The starting design is a nanobody directed at an AsnC family transcriptional regulator from Chloroflexota.

Target sequence: MIHTTPKLSSFGNCTRSLQMPTKAFILIEVQVGRANQVAGSLRLLPEVSSAEVVTGTFDIIASIEVSNMAAMADLVTSQMQSIRGVIKTITCVTAG

Starting nanobody: EVQLVESGGGLVQAGGSLRLSCVASGITLRGDHLAWYRQPPGNERDWVATIDDDGTYYADSVKGRFTVSRDNAKNTLYLQMNSLEPEDTATYYCWDGENRIWGQGTLVTVSS

Residues are numbered sequentially along each chain, not by an antibody scheme. All structures and binding effects here are model predictions, and experiments might show otherwise.

The nanobody sits where a target helix ends, at Arg43 and Leu44, and runs into a loop from Leu45 to Val48. From CDR3, Trp95 hydrogen-bonds to the backbone of Leu44 and lies against Leu45 and Pro46, while Arg100 bonds to the backbone of Arg43, Leu45, Pro46 and Val48. His33 of CDR1 rests on Leu44. In the framework, Tyr37 and Trp102 meet Pro46, and the binder's Glu44 hydrogen-bonds to the target's Ser67 and Asn68.

Each step makes swaps in the parent, the best design so far, and is compared with it.

## Step 1: Leucine at 97

Gly97→Leu is predicted to bind far more weakly than the parent. The CDR3 glycine only grazes the target's Arg43 and Leu44, and with leucine the nanobody cannot be placed reliably. There may be no room for a side chain, or the loop may need glycine's backbone freedom.

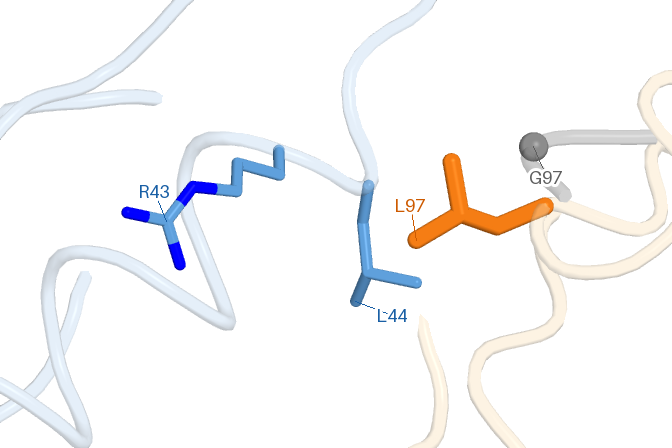
Gly97→Leu beside Arg43 and Leu44, with the old side chain in gray, the new one in orange and target residues in blue. In every panel, a dashed line is a polar contact in that particular model; the discussion ignores those that don't recur across predictions.

## Step 2: Positions 95 and 100

Trp95→Lys with Arg100→Ala greatly hurts computed binding, and no dependable pose emerges. The swaps remove both the ring lying against the target's Leu45 and Pro46 and the guanidinium group suited to the nearby backbone. Either loss could be responsible.

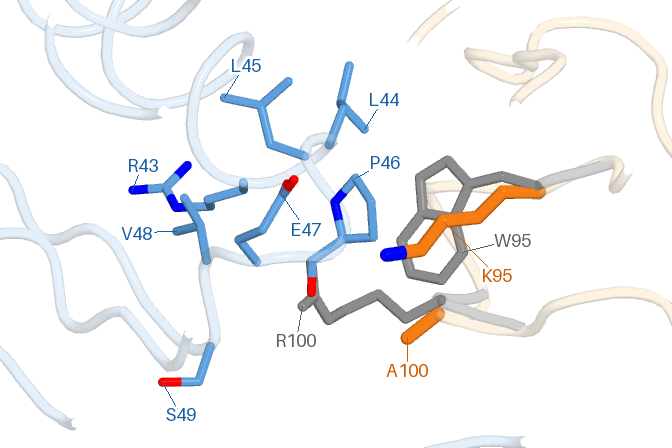
Trp95→Lys and Arg100→Ala with target residues Arg43 to Ser49.

## Step 3: Positions 97 and 98

Introducing Gly97→Trp and Glu98→Arg sharply lowers predicted affinity. Both original residues skim the target's Leu44, and the variant has no settled position. Bulk at 97 is a plausible cause, though the charge reversal may contribute.

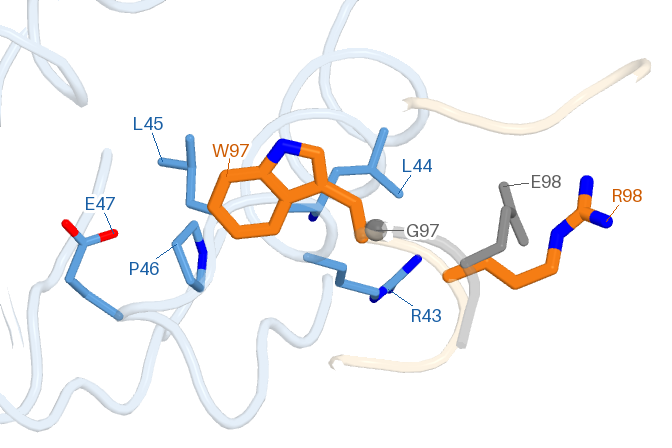
Gly97→Trp and Glu98→Arg with target residues Arg43 to Glu47.

## Step 4: Positions 57 and 98

Tyr57→Leu with Glu98→Ile is modelled as affinity-enhancing. In CDR2, Tyr57 has no consistent partner, whereas leucine rests against the target's helical Ser82. Isoleucine fits against Leu44, which glutamate only brushes, replacing a charge beside a hydrophobic side chain. The credit cannot be divided, and both swaps pass into the new parent.

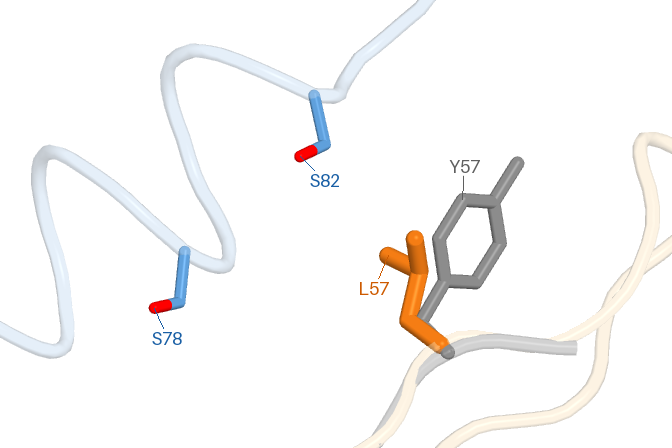
Tyr57→Leu near the target's Ser78 and Ser82.

## Step 5: Arginine at 97, valine at 98

Against this parent, Gly97→Arg with Ile98→Val is predicted to be much weaker. Valine shortens the side chain that meets the target's Leu44, while arginine adds a long, charged one next door. With the pose unresolved, contacts cannot separate their effects.

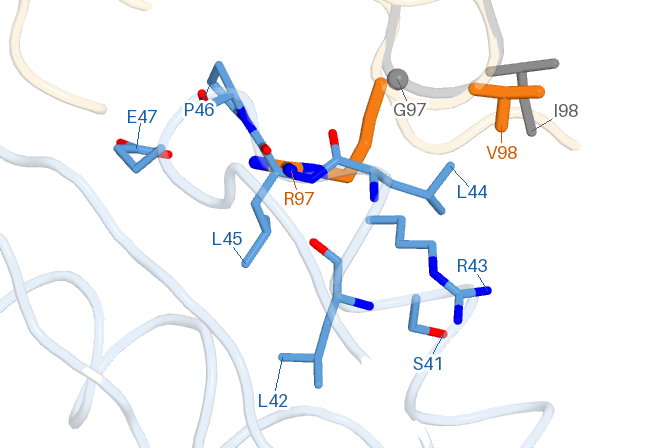
Gly97→Arg and Ile98→Val with target residues Ser41 to Glu47.

## Step 6: Positions 98 and 100

Ile98→Phe with Arg100→Leu does great harm to modelled binding and leaves the placement uncertain. Leucine's side chain cannot supply the parent's hydrogen bonds to the backbone of target Arg43 and Leu45. Phenylalanine may also be too large for isoleucine's place against Leu44.

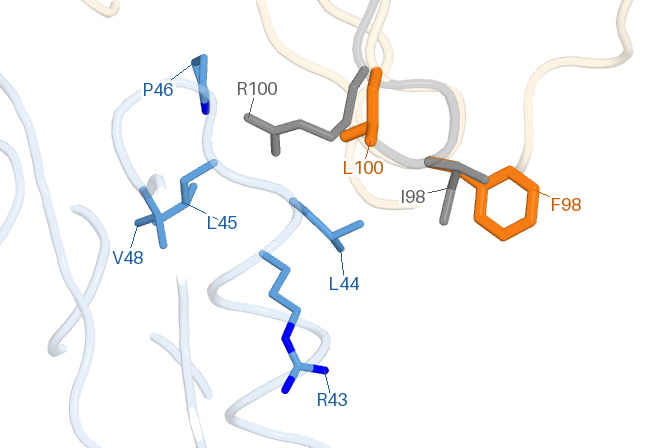
Ile98→Phe and Arg100→Leu with the target's Arg43 to Pro46 and Val48.

## Step 7: Positions 33 and 50

Introducing His33→Met and Thr50→Arg raises predicted affinity, and the pose shifts. Histidine touches the target's Leu44, but flexible, nonpolar methionine reaches both Leu44 and Leu45. In CDR2, threonine scarcely reaches Gln79, whereas the longer arginine hydrogen-bonds to Gln79 and Ser82 on the target helix. Each plausibly suits its surroundings, hydrophobic for one and polar for the other, and the pair is carried forward.

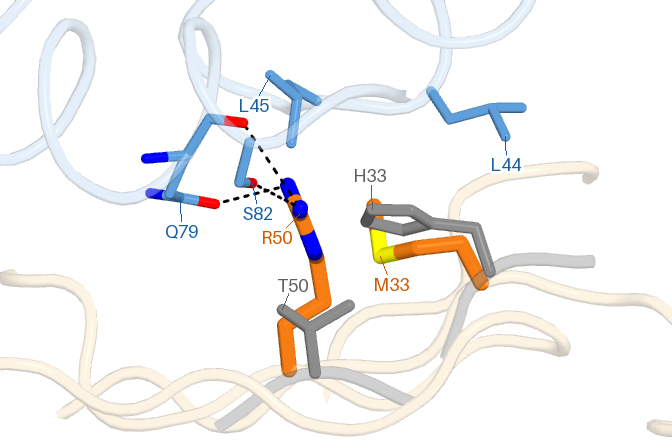
His33→Met and Thr50→Arg with the target's Leu44, Leu45, Gln79 and Ser82.

## Step 8: Glutamine at 95

Trp95→Gln is strongly affinity-reducing in the prediction, with no trustworthy pose. Tryptophan bonds to the target's Leu44 backbone and covers Pro46. Glutamine can also donate a hydrogen bond, so the result suggests that the indole ring's size and shape matter.

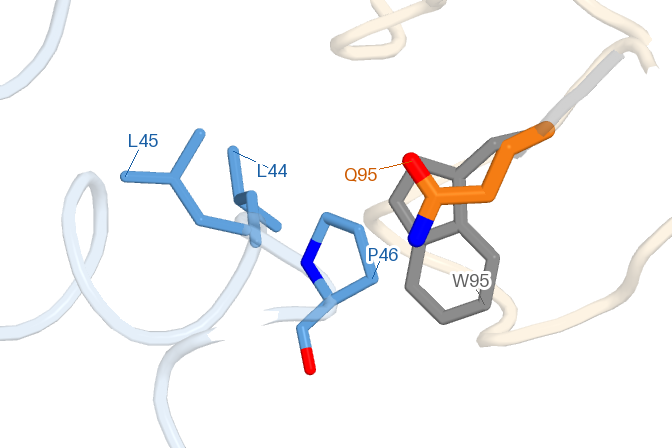
Trp95→Gln beside the target's Leu44, Leu45 and Pro46.

## Step 9: Positions 59 and 95

Ala59→His with Trp95→Ile is computed to be far weaker than the parent. The nanobody adopts a different pose, in which Ile95 touches the target's Leu44 but has neither the backbone bond nor the Pro46 contact. Position 59, in CDR2, has no lasting contact before or after, making the lost tryptophan the likelier cause.

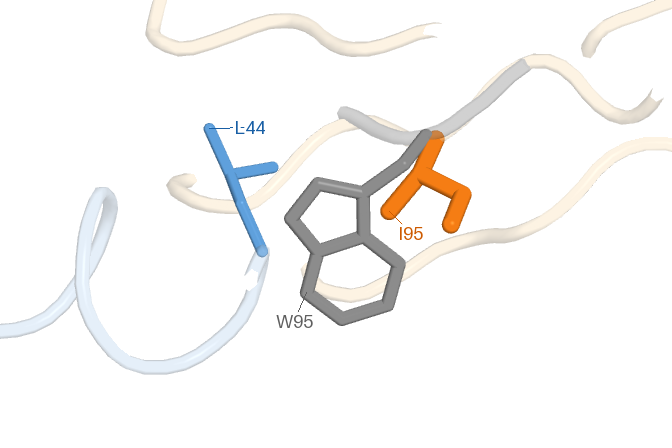
Trp95→Ile beside the target's Leu44.

## Step 10: Positions 50 and 95

Arg50→Thr with Trp95→Leu severely hurts predicted binding, and the complex is poorly defined. Threonine gives up the reach that lets arginine bond to the target's Gln79 and Ser82. Leucine keeps 95 hydrophobic but has no ring for Pro46 and no side-chain donor for the Leu44 backbone.

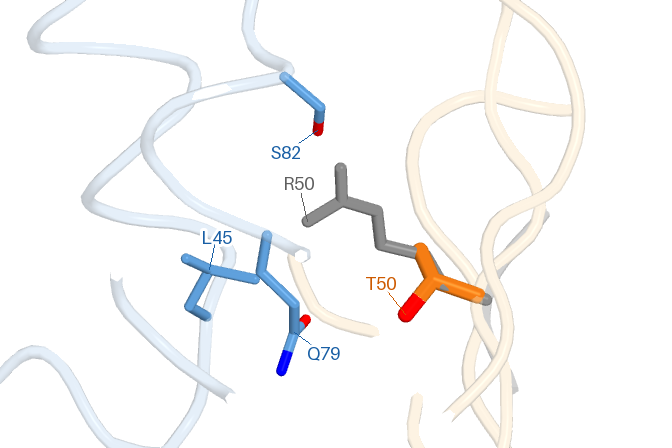
Arg50→Thr near the target's Leu45, Gln79 and Ser82.

## Step 11: Positions 59 and 100

Introducing Ala59→Ser and Arg100→Tyr lowers expected affinity and shifts the pose. Serine gains only a glancing contact with the target's Asp74. Tyrosine keeps the bond to the Arg43 backbone but loses those to Leu45 and Val48, perhaps because one hydroxyl cannot replace arginine's several donors.

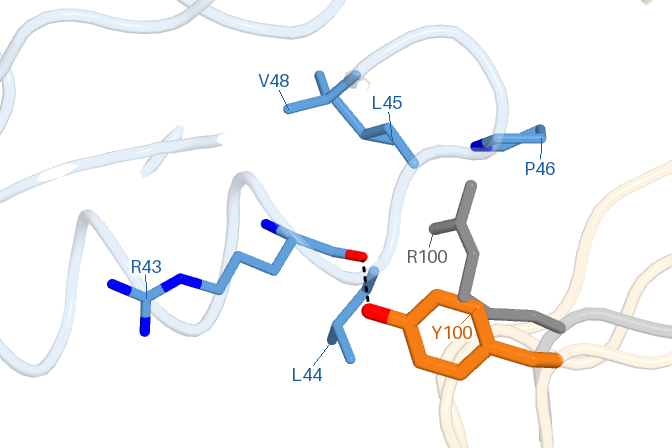
Arg100→Tyr with the target's Arg43 to Pro46 and Val48.

## Step 12: Methionine at 50

Arg50→Met is modelled as strongly affinity-reducing and yields no reliable pose. Methionine is long but cannot reproduce arginine's hydrogen bonds to the target's Gln79 and Ser82. Earlier parents manage with threonine, so the apparent need for the polar tip may be specific to this parent.

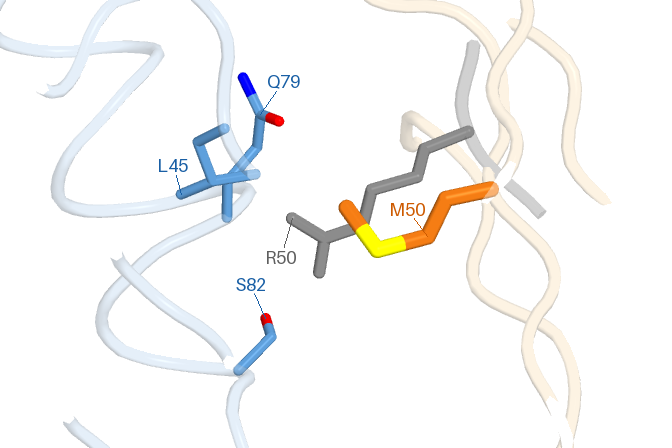
Arg50→Met near the target's Leu45, Gln79 and Ser82.

## Step 13: Alanine at 97

Gly97→Ala is predicted to be far weaker than the parent. Alanine makes fuller contact with the target's Leu44, but the pose shifts and the binder's Arg100 loses its bonds to the backbone of Leu45 and Val48. Even a methyl group seems to disturb how CDR3 sits.

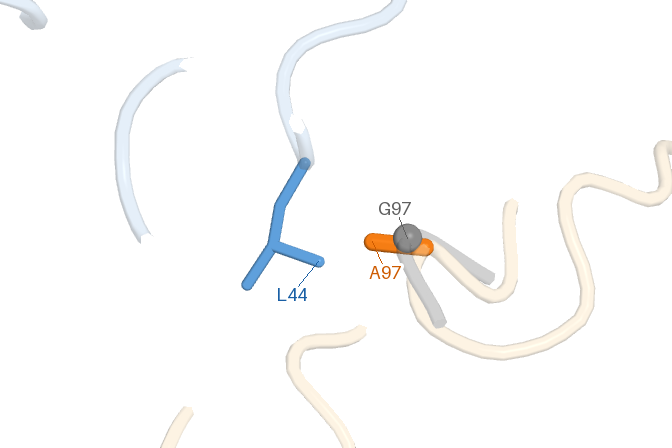
Gly97→Ala beside the target's Leu44.

## Step 14: Asparagine at 97, lysine at 100

Gly97→Asn with Arg100→Lys badly hurts computed binding, leaving the pose undetermined. Lysine retains the charge but lacks the broad guanidinium that bonds to the backbone of target Arg43, Leu45 and Val48. Losing the glycine could suffice, however, so lysine cannot be judged separately.

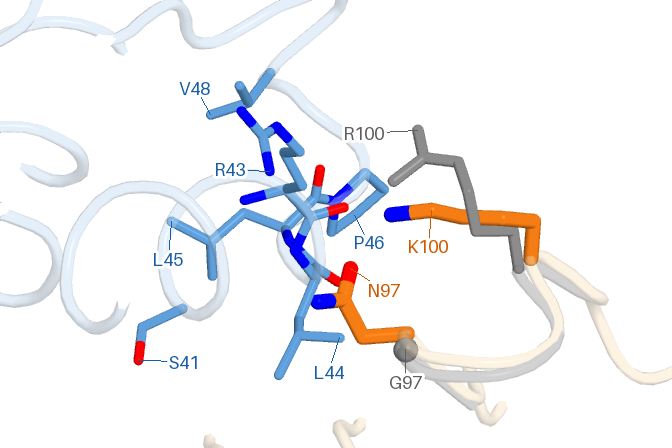
Gly97→Asn and Arg100→Lys with the target's Ser41, Arg43 to Pro46, and Val48.

## Step 15: Glutamine at 98

Introducing Ile98→Gln raises predicted affinity, and the variant becomes the parent. Glutamine lies against the target's Leu44 as isoleucine does, while the binder's Arg100 loses its backbone bonds to Leu45 and Val48. The contacts do not explain the gain. They do suggest that these two bonds are dispensable, and that their loss alone does not account for the Gly97→Ala result.

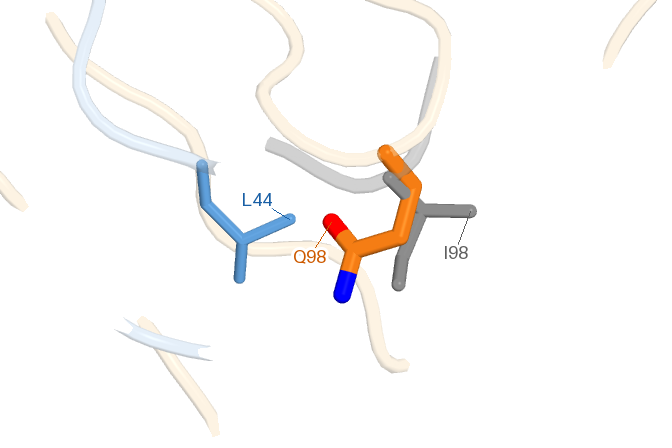
Ile98→Gln beside the target's Leu44.

## Step 16: Positions 50 and 54

Arg50→Lys with Asp54→Asn is affinity-reducing in the model. Lysine only skims the target's Leu45 and Gln79, losing the bonds to Gln79 and Ser82, and neutral asparagine gives up the CDR2 aspartate's salt bridge to target Arg84. Elsewhere in the binder, Leu57 moves from Ser82 to Gln79, Asp46 loses a bond to Ser67, and Arg100 regains one to Leu45. The lost polar pairings probably outweigh the gains.

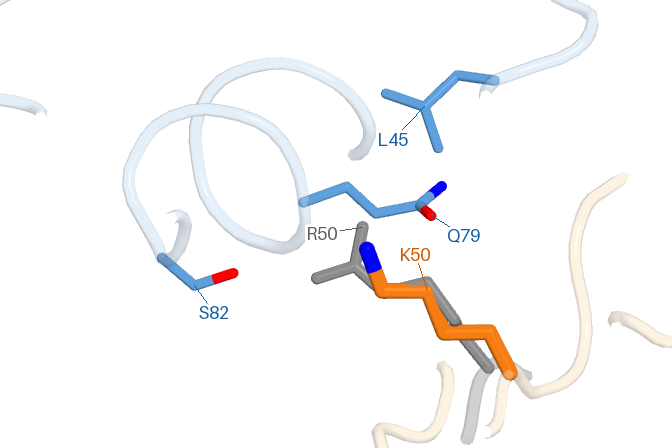
Arg50→Lys near the target's Leu45, Gln79 and Ser82.

## Step 17: Positions 95 and 97

Compared with the parent, Trp95→Ile with Gly97→Tyr is predicted to be much weaker, and no clear pose results. One swap removes the ring that engages the target's Leu44 backbone and Pro46, and the other adds a ring where even alanine is poorly tolerated.

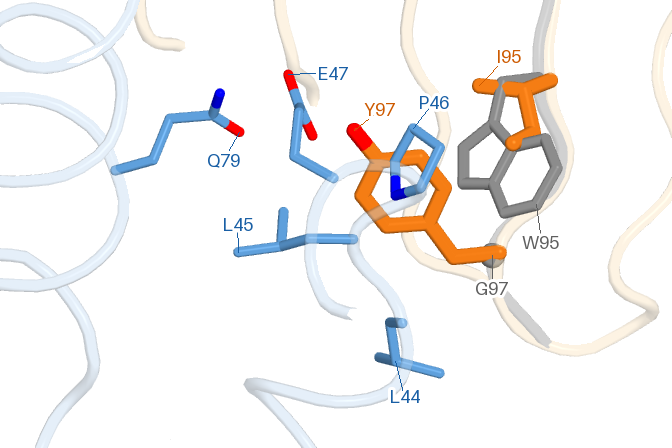
Trp95→Ile and Gly97→Tyr with the target's Leu44 to Glu47 and Gln79.

## Step 18: Lysine at 97, leucine at 100

Gly97→Lys with Arg100→Leu greatly hurts modelled binding, and the nanobody's position is uncertain. Leucine cannot make arginine's remaining bond to the target's Arg43 backbone, while lysine may crowd the space beside Leu44.

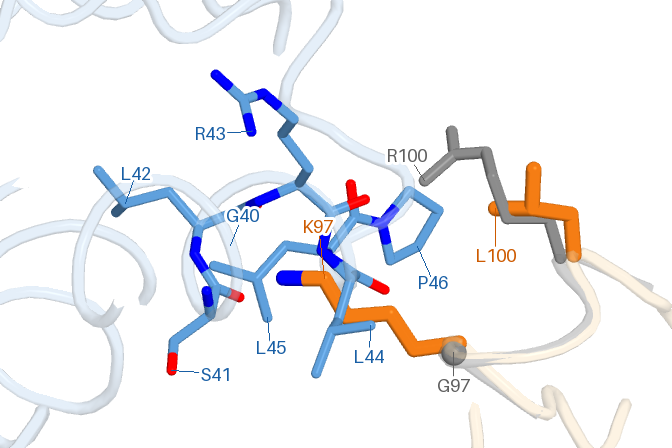
Gly97→Lys and Arg100→Leu with target residues Gly40 to Pro46.

## Step 19: Positions 54 and 97

Introducing Asp54→Asn and Gly97→Pro steeply lowers predicted affinity, with no credible pose. Asparagine removes the charge that pairs with the target's Arg84, and proline constrains the CDR3 backbone beside Leu44. Asn54 still permits a pose in step 16, which points toward proline as the larger problem.

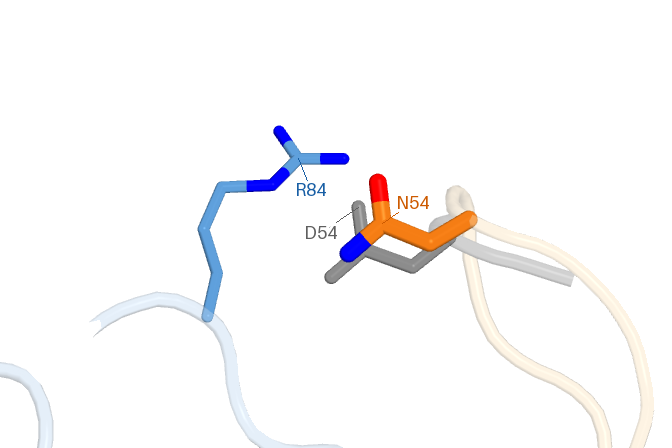
Asp54→Asn near the target's Arg84.

## The resulting design and its interface

The best design is the one from step 15, which carries His33→Met, Thr50→Arg, Tyr57→Leu and Glu98→Gln relative to the start. It is predicted to bind far better than the starting nanobody, though confidence in its modelled interface is moderate.

Final nanobody: EVQLVESGGGLVQAGGSLRLSCVASGITLRGDMLAWYRQPPGNERDWVARIDDDGTLYADSVKGRFTVSRDNAKNTLYLQMNSLEPEDTATYYCWDGQNRIWGQGTLVTVSS

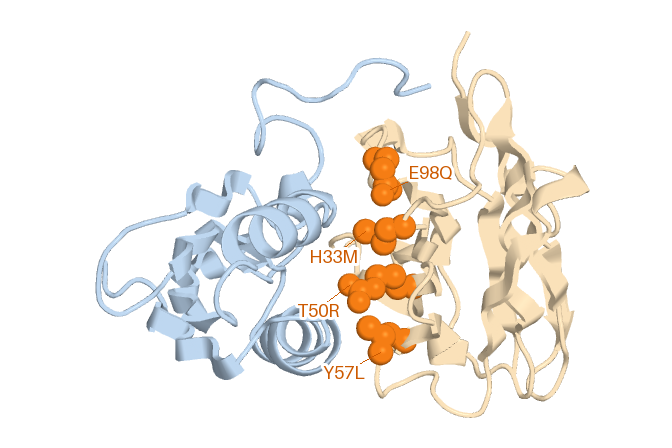
The final complex, with the target in pale blue, the binder in pale orange and side chains that differ from the start as orange spheres.

Around the target's Leu44 and Pro46, the predictions favor tryptophan at 95, combining a backbone hydrogen bond with a broad ring, and glycine at 97. They prefer glutamine to isoleucine at 98. Flexible, nonpolar Met33 and backbone-bonding Arg100 are also favored, although neither is tested alone.

At the second patch, the predictions favor arginine at 50 for the target's Gln79 and Ser82. Evidence from paired swaps also supports leucine at 57 against Ser82 and a negative charge at 54 facing Arg84.

The framework supplies further contacts that no swap tests. The binder's Tyr37 and Trp102 flank Pro46, with Tyr37 also bonding to Glu47. Its Trp47 lies against Asp74, Ser78 and Gln79, and its Glu44 and Asp46 meet Ser67.

The predictions argue against any side chain at 97, smaller residues at 95, and replacements at 50 or 100 that give up arginine's hydrogen-bonding reach.